Mutations in a minibinder designed against a Corynebacterium HxlR-type protein

The target is an HTH hxlR-type domain-containing protein from Corynebacterium.

Target sequence: MSSRQRSWARRYDPFDRTCPSRGLLNSVGDKWTILIILALEQRPLRYGRIEEIVDGISQKMLTQRLRTMTADGLIERWAYEEIPPRVEYELTDLGRSLLPVAQALVDWVADNYATVEEHHR

Starting binder sequence: MIIILSIDQIVELSDEEFEDYKDYYFQTNVDYMEERIRETVDPGDDELYDELLEIYLDLIKEAAEELAEEREEERNA

Backbone model:
């Protein structure tokens, strides 16, 4: 299975339910987090625009995910005290580093959905 | 620090600027209400927290849409 047995090489073991990194894994493994990361790829966006792009997300879910993603340092919330005032969300460098992973996941789903549906028969 | 615009100011906004303001209004009121919920709900009572948050999200959304209605009424007056 794995020939890599160095303890420092697996500092955060995802197979250990007591590992503190499990919370982050839960967060980034959430479909809404993945979709929000992708929605923010090109530019900062205001709340309502994210809600439009991520079709089907509830306001409760979007509010909670943006709070968690901000707390995890994946996005930053920018409040501009101009007239009118506005708030936007932007990927941090950390959040942007997640883009290739998010894209790969959605691409895999798009490539394999039909095969998976064949198995539901 | 919450910035609140008067109806006269809201009427003068472009549609894009108003959408920015409406989102700001929604989010800052949600922030305020989440702090109130955290002050009153026991830590770990996630079910009650989520229930209250959902209620406040609905109320704040209605208030934000009411801003849009008032803006249109005043622009057409």
């Amino acid at each position: 299975m794995s020939s890599r047995q160095r303890s420092w090489a697996r500092r955060y073991d995802p197979f250990d339910r007591t590992c503190p990194s499990r919370g982050l894994l839960n967060s980034v493994g959430d479909k809404w987090t993945i979709l929000i990361i992708l929605a923010l790829e090109q530019r900062p966006l205001r709340y309502g625009r994210i809600e439009e792009i991520v079709d089907g997300i509830s306001q409760k879910m979007l509010t909670q995910r943006l709070r968690t993603m901000t707390a995890d340092g994946l996005i930053e919330r920018w409040a501009y005290e101009e007239i009118p005032p506005r708030v936007e969300y932007e990927l941090t460098d950390l959040g942007r580093s997640l883009l290739p992973v998010a894209q790969a996941l959605v691409d895999w789903v798009a490539d394999n959905y039909a095969t998976v549906e064949e198995h539901h028969r | 620090m919450i910035i609140i615009l008067s109806i006269d100011q809201i009427v003068e906004l472009s549609d894009e600027e108003f959408e920015d303001y409406k989102d700001y209004y929604f989010q800052t009121n949600v922030d305020y209400m989440e702090e109130r919920i955290r002050e009153t709900v026991d830590p770990g009572d996630d079910e009650l927290y989520d229930e209250l948050l959902e209620i406040y999200l609905d109320l704040i959304k209605e208030a934000a849409e009411e801003l849009a209605e008032e803006r249109e009424e005043e622009r057409n007056a």

All structures and mutation effects described here are computational predictions, not measurements.

The first step applies Asp50Asn + Glu54Lys to helix 3 of the starting binder, which is the template until a variant outperforms it. Asp50 hydrogen-bonds to target Gln64 and touches target Lys60, with which Glu54 forms a salt bridge. Predicted affinity decreases sharply, and no reliable binding pose emerges. Removing both acids and adding a positive charge probably repels Lys60.

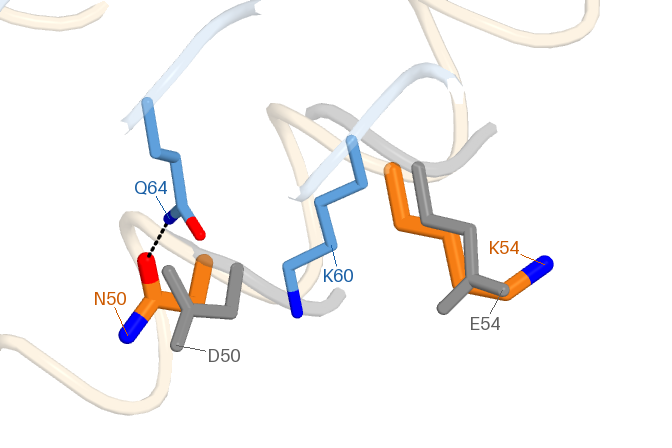
Asp50Asn + Glu54Lys, with old side chains in gray, new ones in orange, and target Lys60 and Gln64 in blue. Throughout, dashed lines are the polar contacts of just the one model drawn; the discussion ignores those that don't recur across predictions.

Step 2, Met1Trp + Leu5Phe, alters the binder's N-terminal loop, where Met1 touches target Glu81 and Leu5 rests against target Ile83, Pro84 and Pro85. The variant comes out far behind in the prediction and cannot be placed with confidence. One or both aromatic rings may be too bulky for this target loop.

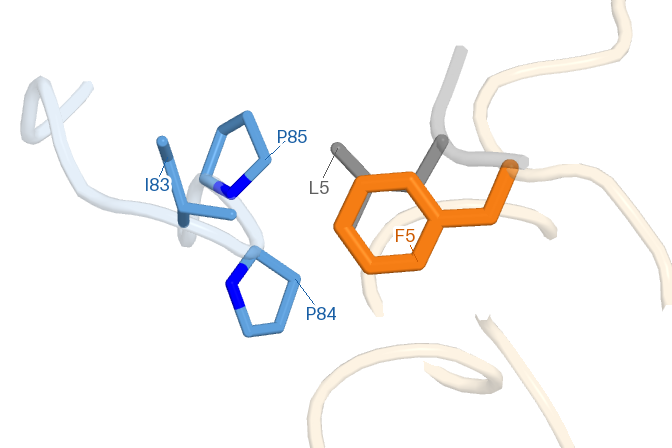
Leu5Phe beside target Ile83, Pro84 and Pro85.

Step 3 is Gln27Arg + Lys61Glu. Gln27, in helix 2, sits among target Tyr47, Val87 and Tyr89 and hydrogen-bonds to Tyr89, while Lys61, in helix 3, touches target Gln59. The pair is predicted to be very harmful, leaving the pose uncertain. Arginine may fit poorly in the glutamine's niche, close to the positive charge of target Arg77, although Glu61 could also contribute.

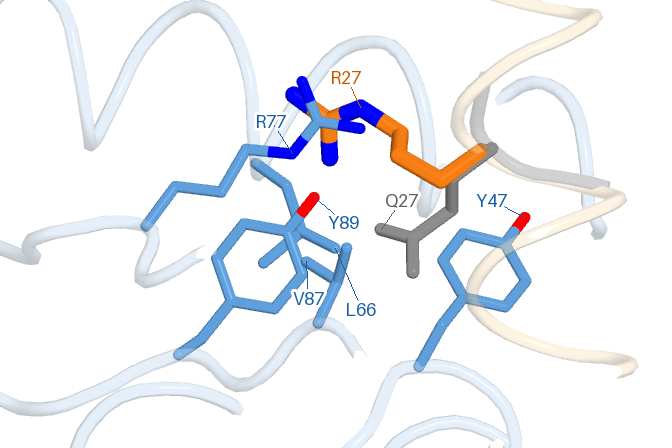
Gln27Arg, overlaid on the template's pose, with target Tyr47, Arg77, Val87 and Tyr89.

Step 4 combines Asp23Glu + Tyr49Trp + Lys61Arg. From helix 2, Asp23 forms a salt bridge with target Arg46, touches target Tyr47 and hydrogen-bonds to the backbone of target Gly48. In helix 3, Tyr49 hydrogen-bonds to target Arg67 and Lys61 meets target Gln59. The result is a much poorer predicted binder with no dependable pose. Charges are preserved but every side chain grows, which suggests a problem of fit.

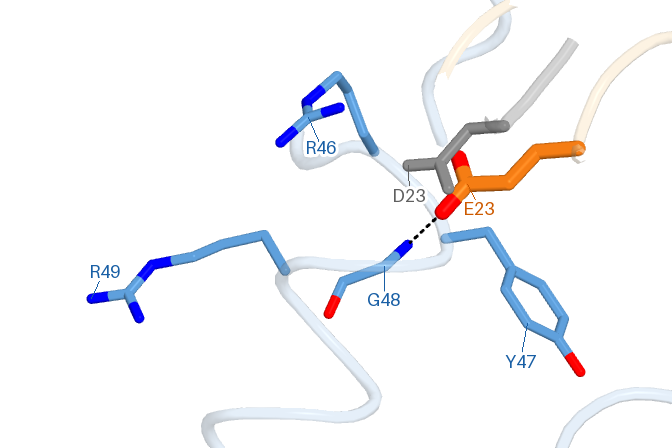
Asp23Glu next to target Arg46, Tyr47, Gly48 and Arg49.

In step 5, Glu19Met + Glu34Arg + Tyr49Ile replaces Glu19, which grazes target Arg46, and two partners of target Arg67: the salt-bridging Glu34 of helix 2 and the hydrogen-bonding Tyr49. Predicted affinity decreases greatly, and the complex is poorly defined. Repulsion between the new arginine and Arg67 is a plausible cause.

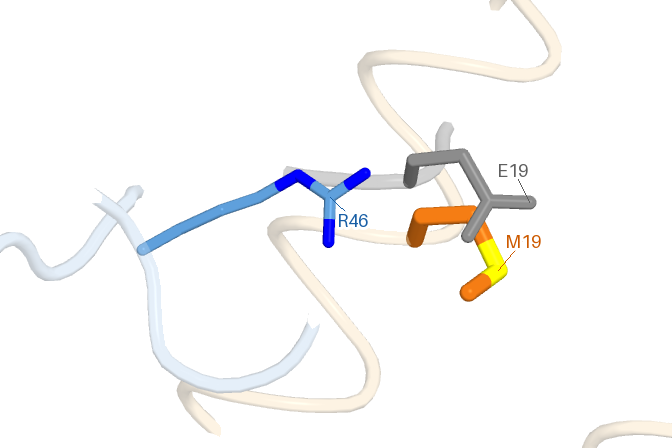
Glu19Met near target Arg46, superimposed on the template's pose.

Step 6 makes Asp50Gly + Leu57Ile in helix 3. Both original residues lie against target Lys60, and Asp50 also hydrogen-bonds to target Gln64. This variant falls far behind in the prediction. Ile57 still reaches Lys60, but Gly50 makes no lasting contact. The lost hydrogen bond may matter, as may glycine's tendency to destabilize helices.

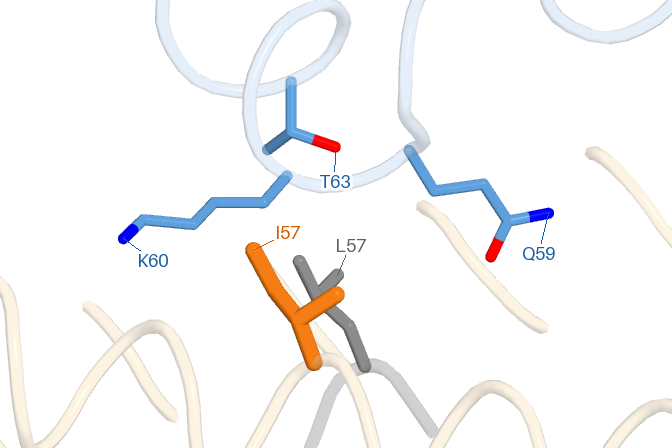
Leu57Ile facing target Gln59, Lys60 and Thr63.

Step 7, Gln27Tyr + Asp31Asn, changes adjacent turns of helix 2, where Gln27 hydrogen-bonds to target Tyr89 and Asp31 pairs with target Arg77. The combination is predicted to be strongly harmful and yields no trustworthy pose. Tyrosine may crowd the glutamine's site, and neutral asparagine cannot maintain a salt bridge.

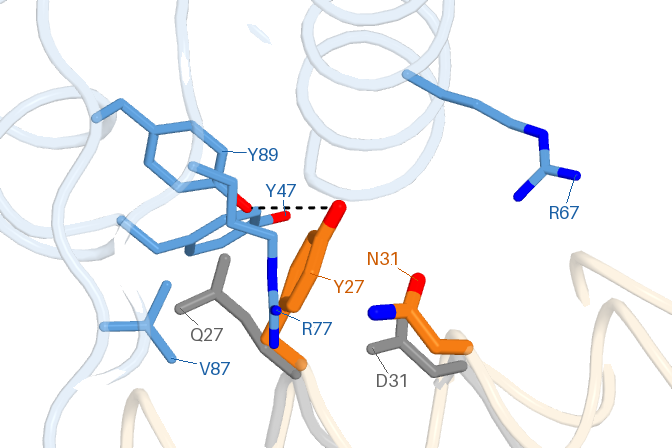
Gln27Tyr + Asp31Asn with target Tyr47, Arg67, Arg77, Val87 and Tyr89.

Step 8 removes three acids from helix 2 through Glu19Leu + Asp20Asn + Glu34Ile. Glu19 only grazes target Arg46, Asp20 forms a salt bridge with it and touches target Arg86, and Glu34 pairs with target Arg67. Predicted affinity increases, and the variant becomes the template. Leu19, Asn20 and Ile34 lie against Arg46, Arg86 and Arg67, respectively, and binder Glu35 takes over the bridge to Arg67. Some packing on target Pro85, Val87 and Tyr89 is lost. Nonpolar side chains may suit the aliphatic stems of the arginines while other acids balance their charge, but no single mutation can be credited.

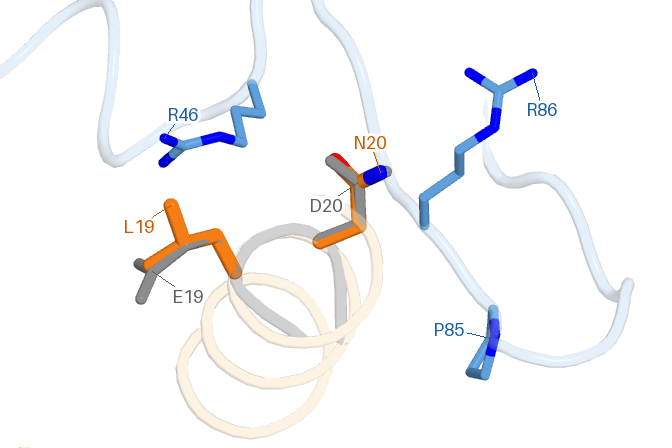
Glu19Leu + Asp20Asn beside target Arg46, Pro85 and Arg86.

Step 9 introduces Gln27Val + Asp46His. Gln27 still touches target Tyr47 and Val87 and hydrogen-bonds to target Tyr89, whereas binder Asp46, in helix 3, has no stable target contact. The variant is a far poorer predicted binder, and its placement is uncertain. Valine's shorter reach and lack of a hydrogen-bonding side chain are the likely reasons.

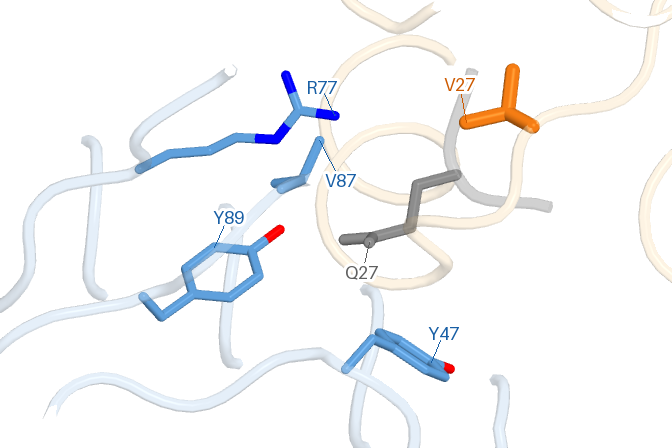
Gln27Val, overlaid on the template's pose, among target Tyr47, Arg77, Val87 and Tyr89.

Step 10, Tyr25Arg + Gln27Val, pairs the same glutamine replacement with a change at Tyr25, a helix 2 residue that does not engage the target. It comes out far behind in the prediction, again without a reliable pose. Suspicion falls on the shared valine, although it is not tested alone.

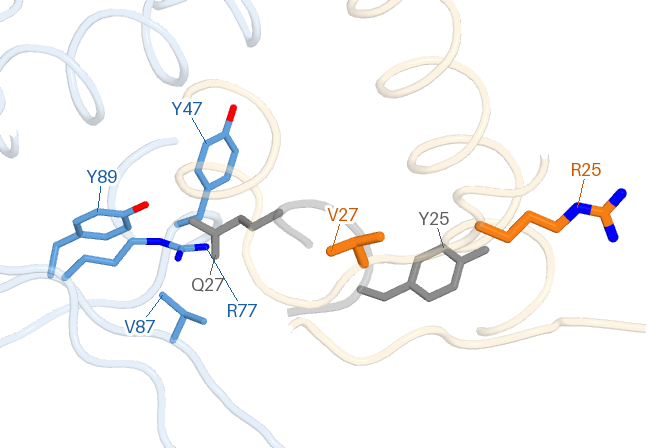
Tyr25Arg + Gln27Val superimposed on the template's pose, with target Tyr47, Arg77, Val87 and Tyr89.

In step 11, Leu5Arg + Glu35Arg replaces the leucine resting on target Ile83 and Pro84 and the glutamate paired with target Arg67. Predicted affinity decreases. Neither new arginine holds a contact, and binder Ile3 loses touch with target Pro85. Positive charge appears ill suited to the nonpolar loop, to the vicinity of Arg67, or to both.

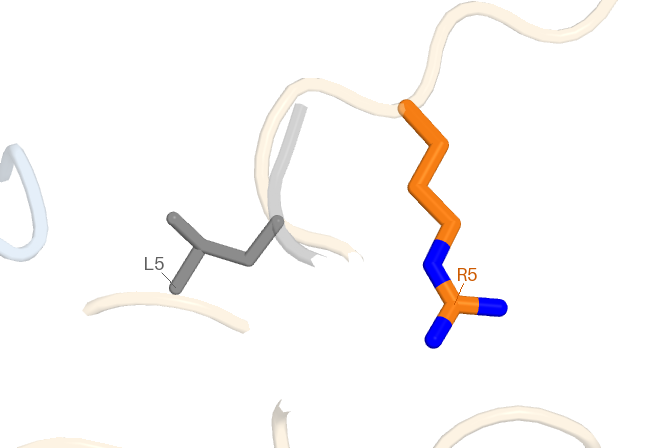
Leu5Arg, with the template overlaid on the variant's pose and no target residue near enough to draw.

Step 12 is Asp23Tyr + Tyr24Arg, in helix 2. Asp23 engages target Arg46, Tyr47 and Gly48, and Tyr24 lies on target Pro85. The mutations are predicted to be very harmful, and no clear pose results. Tyrosine cannot reproduce the aspartate's salt bridge, and arginine probably substitutes poorly for an aromatic ring against proline.

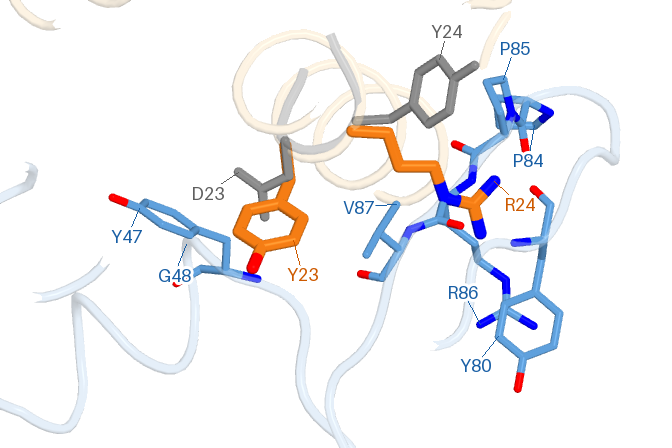
Asp23Tyr + Tyr24Arg overlaid on the template's pose, with target Tyr47, Gly48, Pro85, Arg86 and Val87.

Step 13 applies Glu17Ala + Ile34Leu + Glu54Ala. In helix 2, Glu17 touches target Pro84 and Ile34 touches target Arg67, while Glu54 now only brushes target Lys60. Predicted affinity decreases steeply, leaving no dependable structure to inspect. The alanines may sacrifice packing and attraction to a basic surface, but their effects cannot be separated from the leucine's.

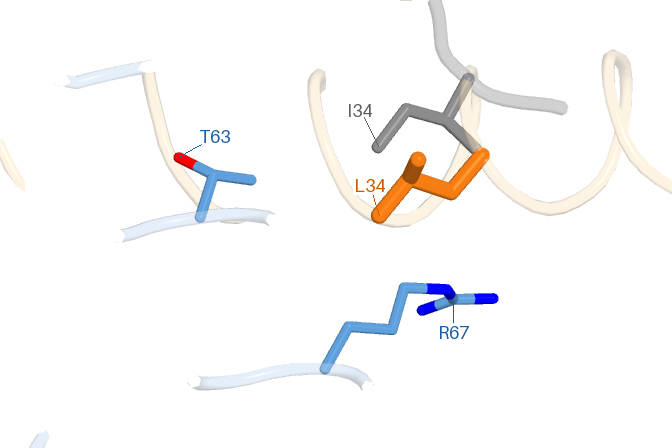
Ile34Leu near target Thr63 and Arg67.

Step 14, Tyr49Asp + Leu57Thr, alters helix 3, where Tyr49 now skims target Gln64 and Leu57 rests on target Lys60. This gives a much poorer predicted binder of uncertain orientation. The smaller, more polar side chains may weaken packing against the target or within the binder.

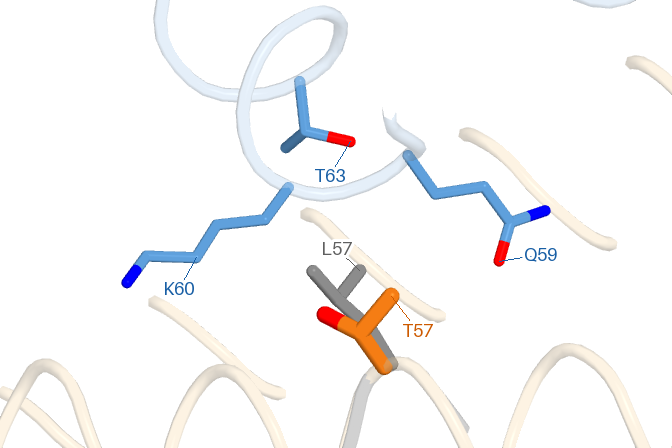
Leu57Thr superimposed on the template's pose, beside target Gln59, Lys60 and Thr63.

Step 15 makes Ile7Met + Thr28Met, in helices 1 and 2, where neither original residue consistently contacts the target. The variant comes out ahead in the prediction and becomes the template. Met7 still makes no steady contact, and Met28 only brushes target Arg77 and Val87. However, binder Leu5, Tyr24 and Gln27 regain their packing on target Pro85, Val87 and Tyr89, respectively. The benefit may be indirect, perhaps because methionine suits a helix better than the beta-branched residues it replaces.

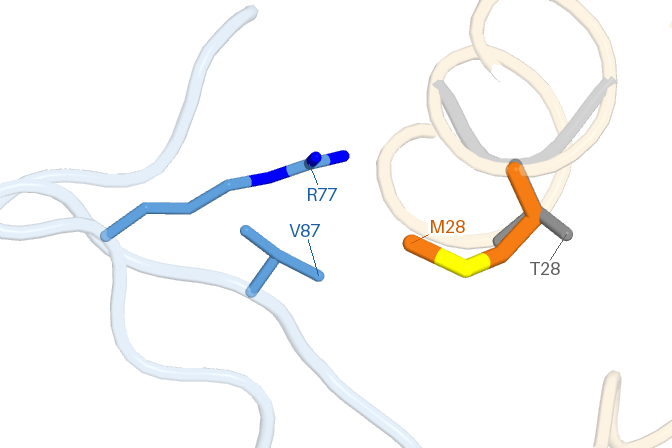
Thr28Met with target Arg77 and Val87.

Step 16, Ala64Gly + Glu65Asp, changes two helix 3 residues that also lack stable target contacts. The pair is predicted to be harmless but brings no gain, so the template is retained. The new residues do not engage the target either, which probably explains the tolerance.

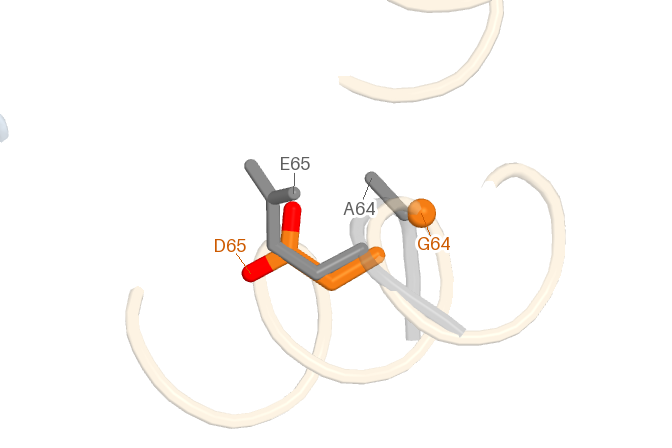
Ala64Gly + Glu65Asp, with no target residue close enough to show.

Step 17 combines Met1Gly + Lys61Arg. Met1 by now only grazes target Glu81, and Lys61 lies against target Gln59. The change is predicted to be helpful, and both mutations enter the template. Gly1 remains marginal, while Arg61 keeps the Gln59 contact and adds a salt bridge to target Glu51, although binder Phe26 loses touch with Gln59. The new bridge is the likeliest source of the gain. If so, the loss in step 4, which also includes Lys61Arg, probably stems from the accompanying mutations.

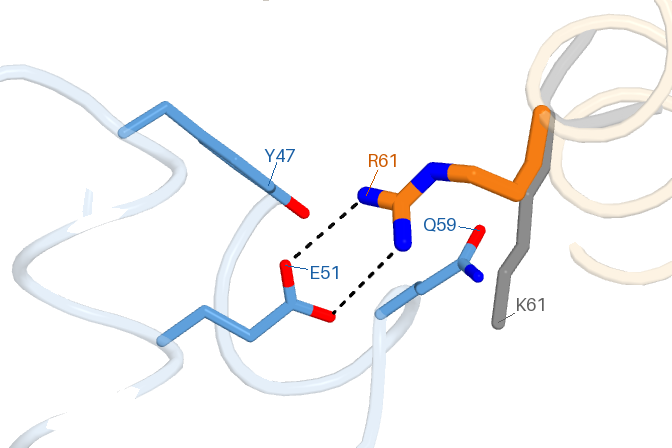
Lys61Arg beside target Tyr47, Glu51 and Gln59.

In step 18, Asp23Glu + Leu53Phe lengthens the acid that meets target Arg46, Tyr47 and Gly48 and enlarges a helix 3 residue touching target Gln64. Predicted affinity decreases sharply. Glu23 keeps the salt bridge and backbone hydrogen bond but leaves Tyr47, and Phe53 spreads across target Lys60, Thr63 and Gln64. Binder Glu54 gains a bridge to Lys60, yet binder Gln27 loses its packing on target Val87 and Tyr89, and binder Asp50 its hydrogen bond to Gln64. The larger side chains may push the helices out of their close fit.

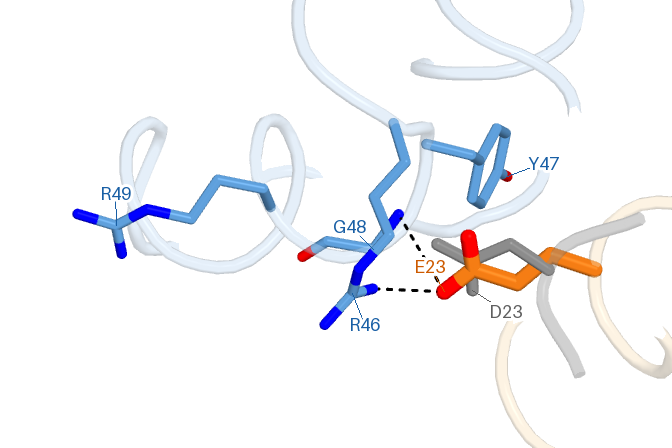
Asp23Glu with target Arg46, Tyr47, Gly48 and Arg49.

Step 19 is Glu12Ala + Gln27Val. Glu12, in helix 1, has no lasting target contact, while Gln27 sits against target Tyr47, Val87 and Tyr89. The variant comes out far behind in the prediction and has no reliable pose. Gln27Val thus accompanies a large loss with three different partners, which points to the glutamine's importance.

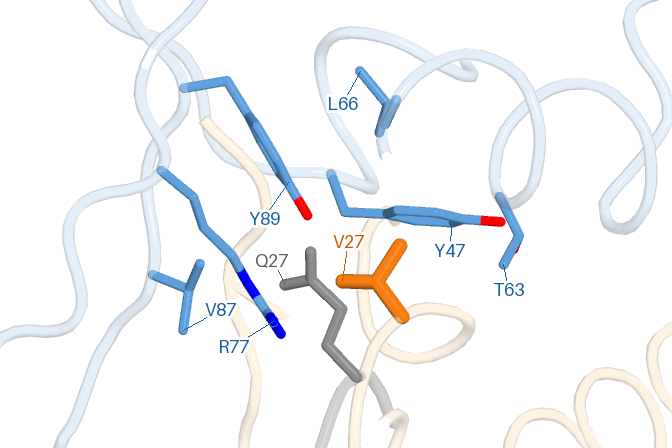
Gln27Val overlaid on the template's pose, near target Tyr47, Arg77, Val87 and Tyr89.

The best design is the template from step 17, carrying Met1Gly + Ile7Met + Glu19Leu + Asp20Asn + Thr28Met + Glu34Ile + Lys61Arg. It is a far better predicted binder than the starting design, and its interface is modelled with confidence.

Final binder sequence: GIIILSMDQIVELSDEEFLNYKDYYFQMNVDYMIERIRETVDPGDDELYDELLEIYLDLIREAAEELAEEREEERNA

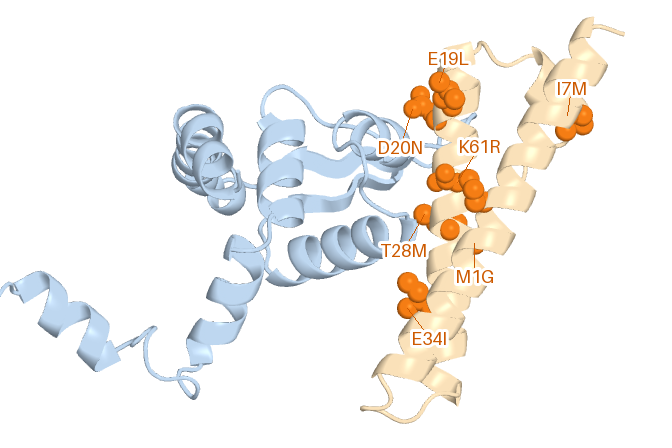
The final complex, with the target in pale blue, the binder in pale orange and side chains that differ from the start as orange spheres.

Against this target, the predictions favor an interface centered on binder helix 2. Its key residues appear to be a glutamine at position 27, fitted among target Tyr47, Val87 and Tyr89, and a short acid at position 23, meeting target Arg46 and the Gly48 backbone. Aliphatic and aromatic binder residues (Ile3, Leu5, Leu13, Tyr21 and Tyr24) cover the target loop around Pro84 and Pro85. The target's arginines seem best served by a mixture of charge and packing: binder Asp31 pairs with target Arg67 and Arg77 in the final model, while binder Leu19 and Ile34 lie along target Arg46 and Arg67. On helix 3, the favored arrangement has Asp50 hydrogen-bonded to target Gln64, leucines at positions 53 and 57, and an arginine at position 61 reaching target Glu51.

Because mutations are always tested in groups, what to avoid is inferred. The predictions disfavor variants that replace binder Gln27, enlarge Asp23, add bulk at positions 5 or 53, shrink positions 50 or 57, or put positive charge at positions 5, 24, 34, 35 or 54, opposite a largely basic target surface.